# Mutational analysis of a nanobody against ribosomal protein bS16

The target was the small ribosomal subunit protein bS16 from the PVC group.

Target sequence: MALKIRLRQQGRRNHVVYRLVLADVESPRDGKYIELLGWYDPHSSINYQLKSERIFYWLERGAQLSSKAEALVKQGAPGVYSALLSKQEARKLVVRKKRRAYRQRRSTQREEAAKDATK

Starting nanobody, numbered sequentially along the chain: QVQLQESGGGLVQAGGSLRLSCAASGITFKDYLMAWYRQTPGKQRERIAIIFGDVPPKYVDSVKGRFTISRDDAKNTMYLQMNSLIPEDTAVYYCNLVYPRFSGDEEFWGRGTQVTVSS

Predicted complex (target, then binder):
Amino acid sequence: MALKIRLRQQGRRNHVVYRLVLADVESPRDGKYIELLGWYDPHSSINYQLKSERIFYWLERGAQLSSKAEALVKQGAPGVYSALLSKQEARKLVVRKKRRAYRQRRSTQREEAAKDATK
Amino acid sequence: QVQLQESGGGLVQAGGSLRLSCAASGITFKDYLMAWYRQTPGKQRERIAIIFGDVPPKYVDSVKGRFTISRDDAKNTMYLQMNSLIPEDTAVYYCNLVYPRFSGDEEFWGRGTQVTVSS
Repeated sequence: MALKIRLRQQGRRNHVVYRLVLADVESPRDGKYIELLGWYDPHSSINYQLKSERIFYWLERGAQLSSKAEALVKQGAPGVYSALLSKQEARKLVVRKKRRAYRQRRSTQREEAAKDATK
Repeated sequence: QVQLQESGGGLVQAGGSLRLSCAASGITFKDYLMAWYRQTPGKQRERIAIIFGDVPPKYVDSVKGRFTISRDDAKNTMYLQMNSLIPEDTAVYYCNLVYPRFSGDEEFWGRGTQVTVSS
């Protein structure tokens, strides 16, 4: 089951309100969701409340984060967002190091094979 | 079903304090968006404080530092502690609860309680 954190629209006409929810990736936008993670009302001076610890919990467990939900998390839970970015950068560095090491091993193996073949 | 009952309003001198209560029946507060609003005659209701699960509360600037929203989950009661009251705080105060549902949110209002701050 793939999970996604996304905004779910509600409200009427000119008073659109959003819920930040955890849902199955394949669920319809207006379908069931698993957990309510926050609330956003762009028309209010006090316009969001986010469950930062619950958001972090699901992100650590591989939940996807939609681009609109990411923007809200960056604004409303900057500590969670910073932690997410730091983990992503660390993973990228590990992947680059593994790819570099693999290429170096293959290059060394080709050099050794070529060296053996001249004998 | 869900009923909200405000109490604790009244007449108070400027500089004084008052604690409003909002008792709920038919629901458990814990994970819902709850708010206090106030309304002066001829003006629209203004949301002045919100509490959402265990997320730290938020306030409009005009009451920040003076008003404290809290809840007692065992009593199903939300509170608004109002300190350093000024005549501009005179209004009818309403409690509000948004109950998230799978198919759409339900919104509930109390009847309101009058707060009058004399100079």

All structures and effects on binding were computed from predicted complexes rather than measured.

## 1. Candidate V55L/K58G

For binding to the target, V55L/K58G was predicted to be detrimental. The mutations enlarged one CDR2 side chain and removed another, positively charged one. Neither the starting design nor this candidate could be placed reliably on the target, so contacts offered no explanation. The starting design remained the baseline.

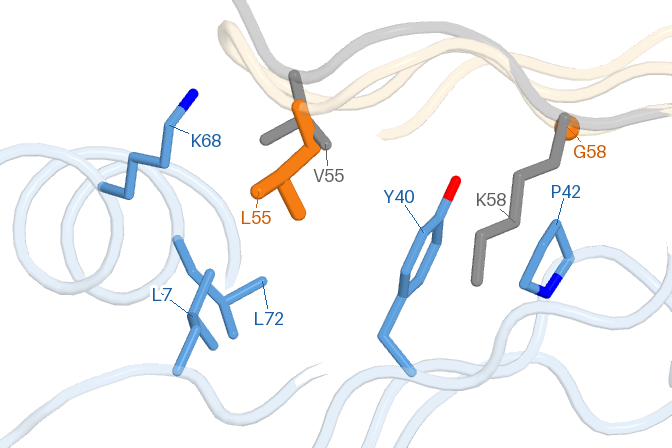
V55L/K58G, with the old binder laid onto the new pose, showing old side chains in gray, new ones in orange and target Leu7, Tyr40, Pro42, Lys68 and Leu72 in blue. Here and below, any dashes link polar atoms that lie close in one sampled model; the discussion ignores those that don't recur across predictions.

## 2. Candidate L33W/P57V

When L33W/P57V was made, the binder was predicted to bind the target less well. The pair put a bulky indole into CDR1 and removed a proline constraint from CDR2. The binding mode stayed uncertain, leaving the decline unexplained, and both mutations were discarded.

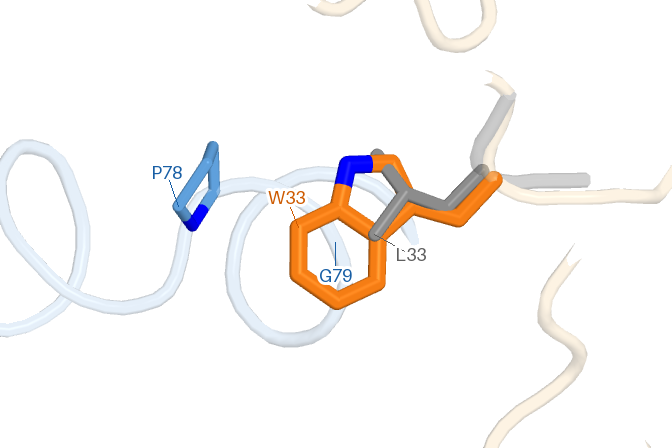
L33W with target Pro78 and Gly79, the old binder superposed on the new pose.

## 3. Candidate P100F

Once the binder underwent P100F, its complex with the target was expected to form more readily. Where the baseline had lacked a dependable orientation, the candidate docked with Phe100 of CDR3 against target Arg19, Leu36 and Trp39. A phenyl ring reaches farther than proline and suits aliphatic, aromatic and arginine neighbours, so it probably supplied a missing anchor. This candidate became the baseline.

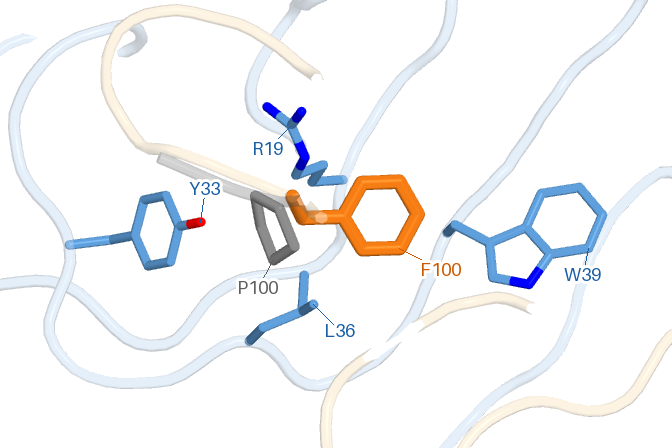
P100F with target Arg19, Tyr33, Leu36 and Trp39.

## 4. Candidate D105K

Judged against the baseline, D105K conferred greatly diminished predicted binding. Asp105 of CDR3 had formed a salt bridge with target Arg19, and with lysine there the complex was no longer well defined. The charge reversal likely turned attraction into repulsion at an arginine that binder Phe100 also used. Aspartate was retained.

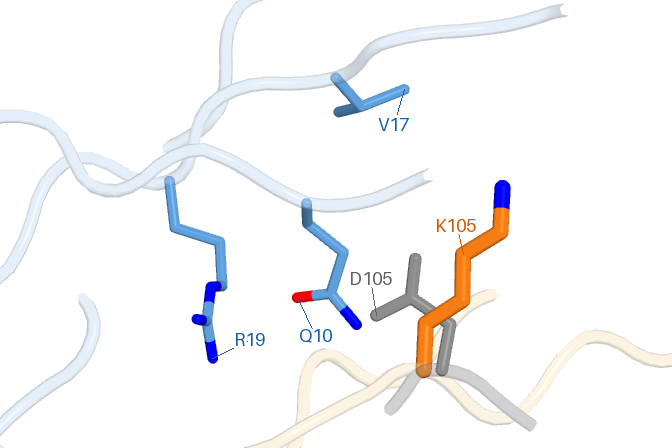
D105K with target Gln10, Val17 and Arg19.

## 5. Candidate P56T/P57H

When the binder took on P56T/P57H, the result was a large loss of modelled binding. In CDR2, Pro56 had made a backbone hydrogen bond to target Gln49, which Pro57 only grazed. The candidate had no reliable placement. Removing both prolines may have loosened the loop, although their contributions could not be separated. The baseline stood.

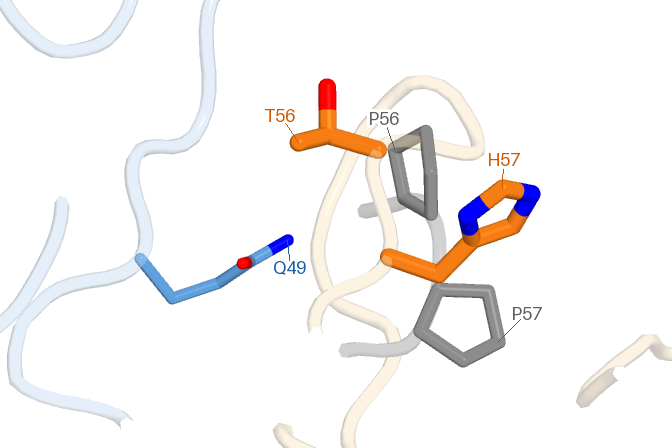
P56T/P57H with target Gln49.

## 6. Candidate D31Y/V55K

With D31Y/V55K, predicted binding weakened sharply. Asp31 of CDR1 had lightly contacted target Lys51, while Val55 of CDR2 had rested against target Gln49, Leu50 and Lys51. No trustworthy arrangement remained afterwards. Removing a negative charge and adding a positive one near that lysine was plausibly unfavorable, but either mutation could have dominated. Neither was kept.

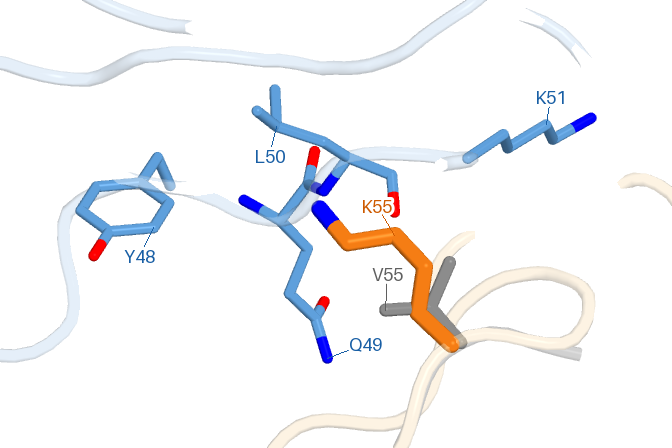
V55K with target Tyr48, Gln49, Leu50 and Lys51, the variant laid onto the earlier design's pose.

## 7. Candidate Y99L/F102P

Y99L/F102P was beneficial for predicted binding. In CDR3, position 99 made no persistent target contact as either tyrosine or leucine. Binder Pro102 kept the backbone hydrogen bond to target Arg8 while giving up the phenylalanine's packing against target Gly31 and Lys32. Proline may have held the loop in a suitable shape, though an indirect effect of binder Leu99 was also possible. Both mutations entered the baseline.

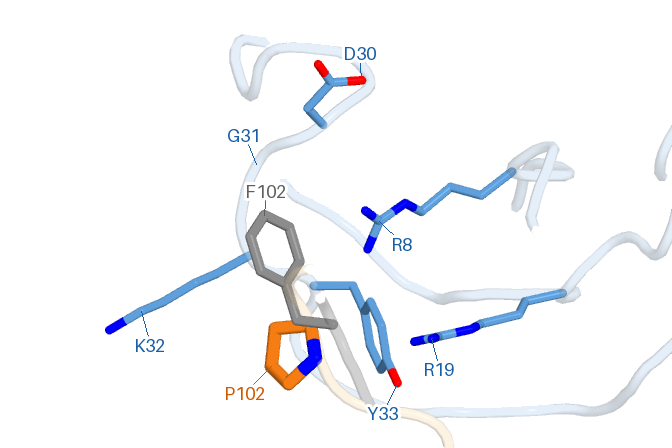
F102P with target Arg8, Arg19, Asp30, Gly31, Lys32 and Tyr33.

## 8. Candidate V55S

When V55S was made, the binder was expected to bind the target worse. In this baseline, Val55 of CDR2 lay against target Gln49 and Lys51. Serine retained the Gln49 contact and hydrogen bonded to the backbone of target Leu50, but no longer packed against Lys51. Elsewhere, a salt bridge between binder Glu107 and target Arg12 disappeared. The new hydrogen bond apparently did not repay these losses, and valine stayed.

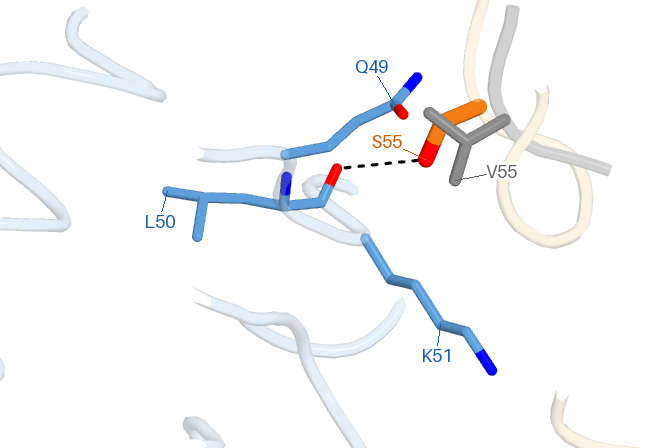
V55S with target Gln49, Leu50 and Lys51.

## 9. Candidate L33F/P102G

After the binder underwent L33F/P102G, its complex was predicted to form less readily. Phe33 of CDR1 met target Trp39, as leucine had. Gly102 of CDR3 lost the backbone hydrogen bond to target Arg8 and merely brushed target Gly31 and Tyr33. Binder Arg47 and Ile50 also lost their packing against target Trp39 and Ile46, respectively. Glycine's flexibility was a plausible cause, but the larger CDR1 side chain could have contributed. The baseline was unchanged.

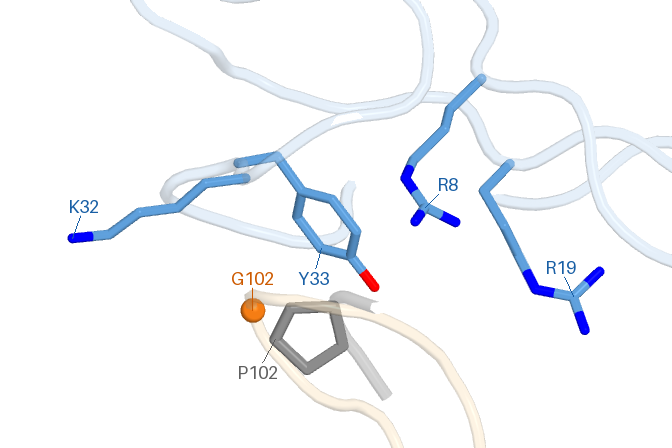
P102G with target Arg8, Arg19, Lys32 and Tyr33.

## 10. Candidate K58W

Relative to the baseline, K58W conferred much poorer computed binding. Lys58 of CDR2 had lain along target Ile46 and Gln49 and hydrogen bonded to the backbone of target Tyr48. With tryptophan, the binder's position became uncertain. A rigid indole probably could not reproduce lysine's combination of a slender aliphatic stem and a polar tip, and the mutation was dropped.

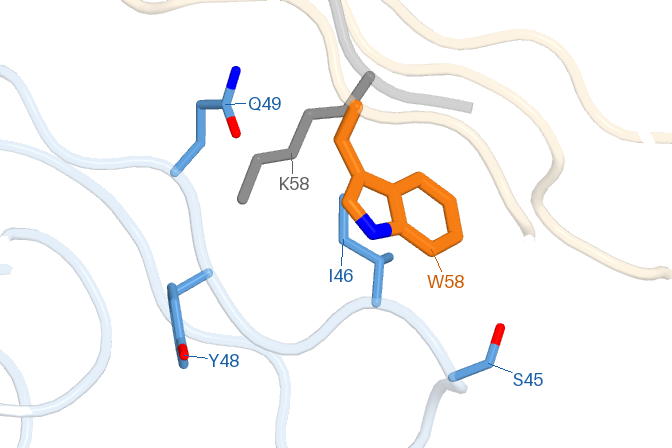
K58W with target Ser45, Ile46, Tyr48 and Gln49.

## 11. Candidate P56T/S103R

When the binder took on P56T/S103R, the result was a predicted improvement in binding. Thr56 of CDR2 preserved the backbone hydrogen bond to target Gln49. In CDR3, Arg103 just reached target Arg8 and Gln10, whereas serine had made no lasting contact. Binder Arg47, in the framework, stopped packing against target Trp39.

These contacts did not readily explain the gain, but both mutations were carried forward. The tolerance of threonine here suggested that the loss with P56T/P57H had involved P57H or the removal of both prolines together.

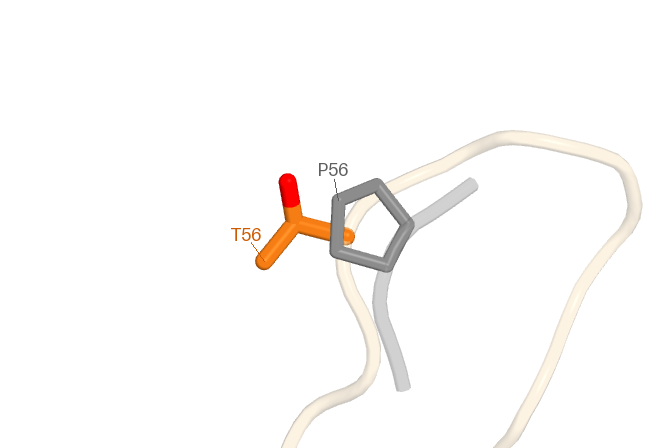
P56T, with no target residue close enough to be drawn.

## 12. Candidate P102L

With P102L, modelled binding weakened greatly. Leu102 of CDR3 kept the backbone hydrogen bond to target Arg8 and added packing against target Lys32, but binder Phe100 lost its backbone hydrogen bond to target Arg19. Together with the phenylalanine and glycine variants, this suggested that proline's restraint of the loop mattered more here than extra side-chain contact. Proline was retained.

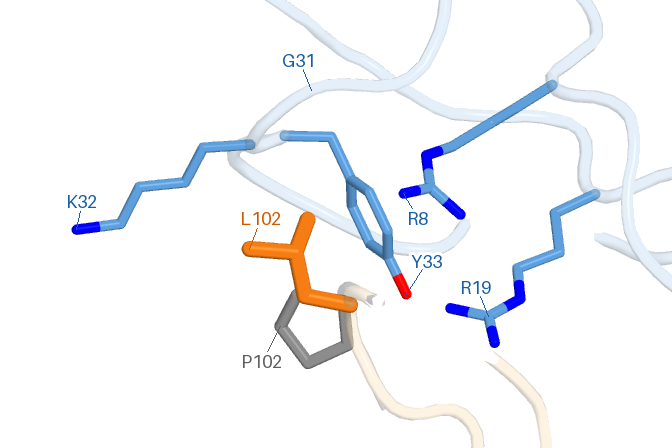
P102L with target Arg8, Arg19, Gly31, Lys32 and Tyr33.

## 13. Candidate L33V/F100W

For binding to the target, L33V/F100W was predicted to be highly detrimental. Leu33 of CDR1 and Phe100 of CDR3 had both pressed against target Trp39, with Phe100 also engaging target Arg19 and Leu36. The candidate yielded no credible binding mode. Shortening one side chain while enlarging the other may have spoiled the fit around Trp39, though neither change was tested alone. Both were discarded.

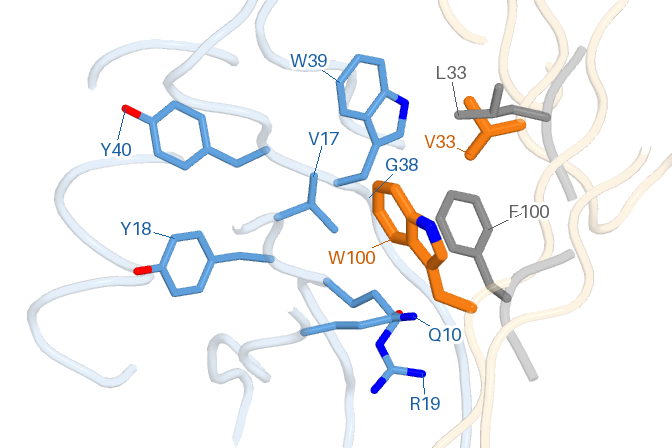
L33V/F100W with target residues including Val17, Arg19, Gly38 and Trp39.

## 14. Candidate Y32A/V55F

When Y32A/V55F was made, the binder was predicted to bind more weakly. Position 32 of CDR1 had no stable target contact before or after. In CDR2, Phe55 kept valine's contacts with target Gln49, Leu50 and Lys51 and extended to target Leu36, Leu37, Gly38 and Trp39.

The binder also shifted. Its Leu33 gained contact with target Val17, and its Arg47 gained a backbone hydrogen bond to target Ser45 and packing against target Ile46. However, binder Asp31 left target Leu36, and binder Ile50 lost both its packing and its backbone hydrogen bond with target Gln49. The larger ring may have displaced a better arrangement, or the missing tyrosine may have altered CDR1. The baseline stood.

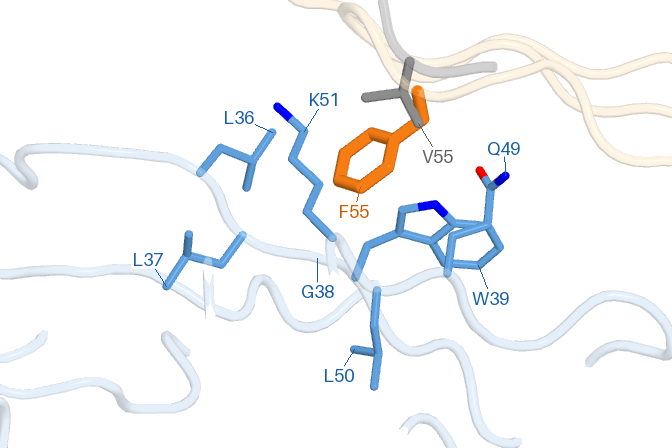
V55F with target Leu36 to Trp39 and Gln49 to Lys51, the old binder laid onto the new pose.

## 15. Candidate F29Y/T56P

After the binder underwent F29Y/T56P, its complex was expected to form more readily. Neither phenylalanine nor tyrosine at CDR1 position 29 contacted the target consistently, and the restored Pro56 of CDR2 kept the backbone hydrogen bond to target Gln49. The contacts therefore left the gain unexplained, although either mutation might have stabilized its loop. Both joined the baseline.

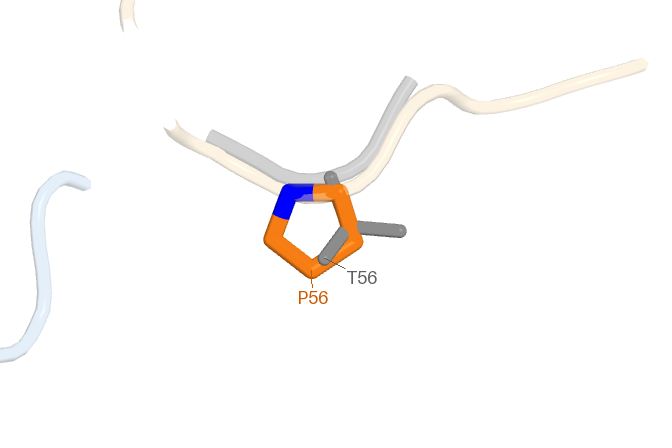
T56P, with no target residue near enough to appear.

## 16. Candidate I50N/F52G

Judged against the baseline, I50N/F52G conferred far weaker predicted binding. In CDR2, Ile50 had contacted target Trp39, Ile46 and Gln49, while Phe52 had covered target Leu36, Gly38, Trp39, Gln49 and Lys51. The candidate could not be docked with confidence. Introducing a polar amide and deleting an aromatic ring probably stripped away much of the hydrophobic core of the interface, in proportions that remained unknown. Neither mutation was kept.

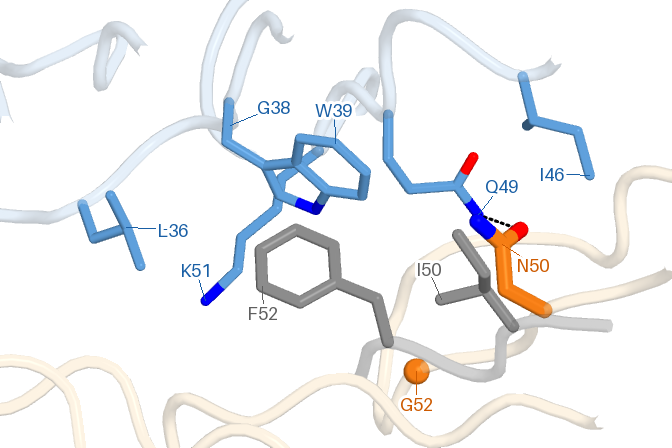
I50N/F52G with target Leu36, Gly38, Trp39, Ile46, Gln49 and Lys51.

## The best design and the target's preferences

Candidate 15 was the best overall, carrying F29Y/Y99L/P100F/F102P/S103R relative to the start. Its predicted binding was far better than that of the starting design, and its interface was modelled with confidence.

Final sequence: QVQLQESGGGLVQAGGSLRLSCAASGITYKDYLMAWYRQTPGKQRERIAIIFGDVPPKYVDSVKGRFTISRDDAKNTMYLQMNSLIPEDTAVYYCNLVLFRPRGDEEFWGRGTQVTVSS

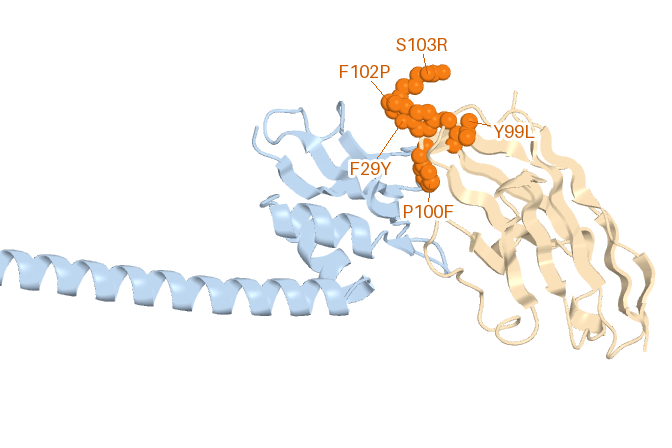
The whole final complex, with the target in pale blue, the binder in pale orange and side chains that differ from the start as orange spheres.

The predictions favored hydrophobic coverage of the target strands around Leu36, Trp39 and Gln49, supplied by binder Leu33, Ile50, Phe52, Val55 and Phe100. Phenylalanine at 100 was the only gain isolated by a single mutation. At binder position 55, compact, nonpolar valine fared better than serine, while larger or charged replacements appeared only in unsuccessful pairs. Binder Lys58 suited the surface near target Ile46 and Tyr48, apparently through its long, flexible, polar-tipped side chain. The binder's framework residues Arg47 and Val60 also engaged target Ile46 but were never varied.

Around target Arg8 and Arg19, the models favored an acidic side chain at binder position 105 and proline at 102. Backbone hydrogen bonds joined binder Phe100 and Arg101 to target Arg19, binder Pro102 to target Arg8, and binder Pro56 to target Gln49.

The predictions disfavored a positive charge at binder position 105, tryptophan at 58, replacement of the proline at 102, and the paired changes to hydrophobic positions 33 and 100 or 50 and 52. They favored preserving this fit over adding local contacts at the expense of interactions elsewhere.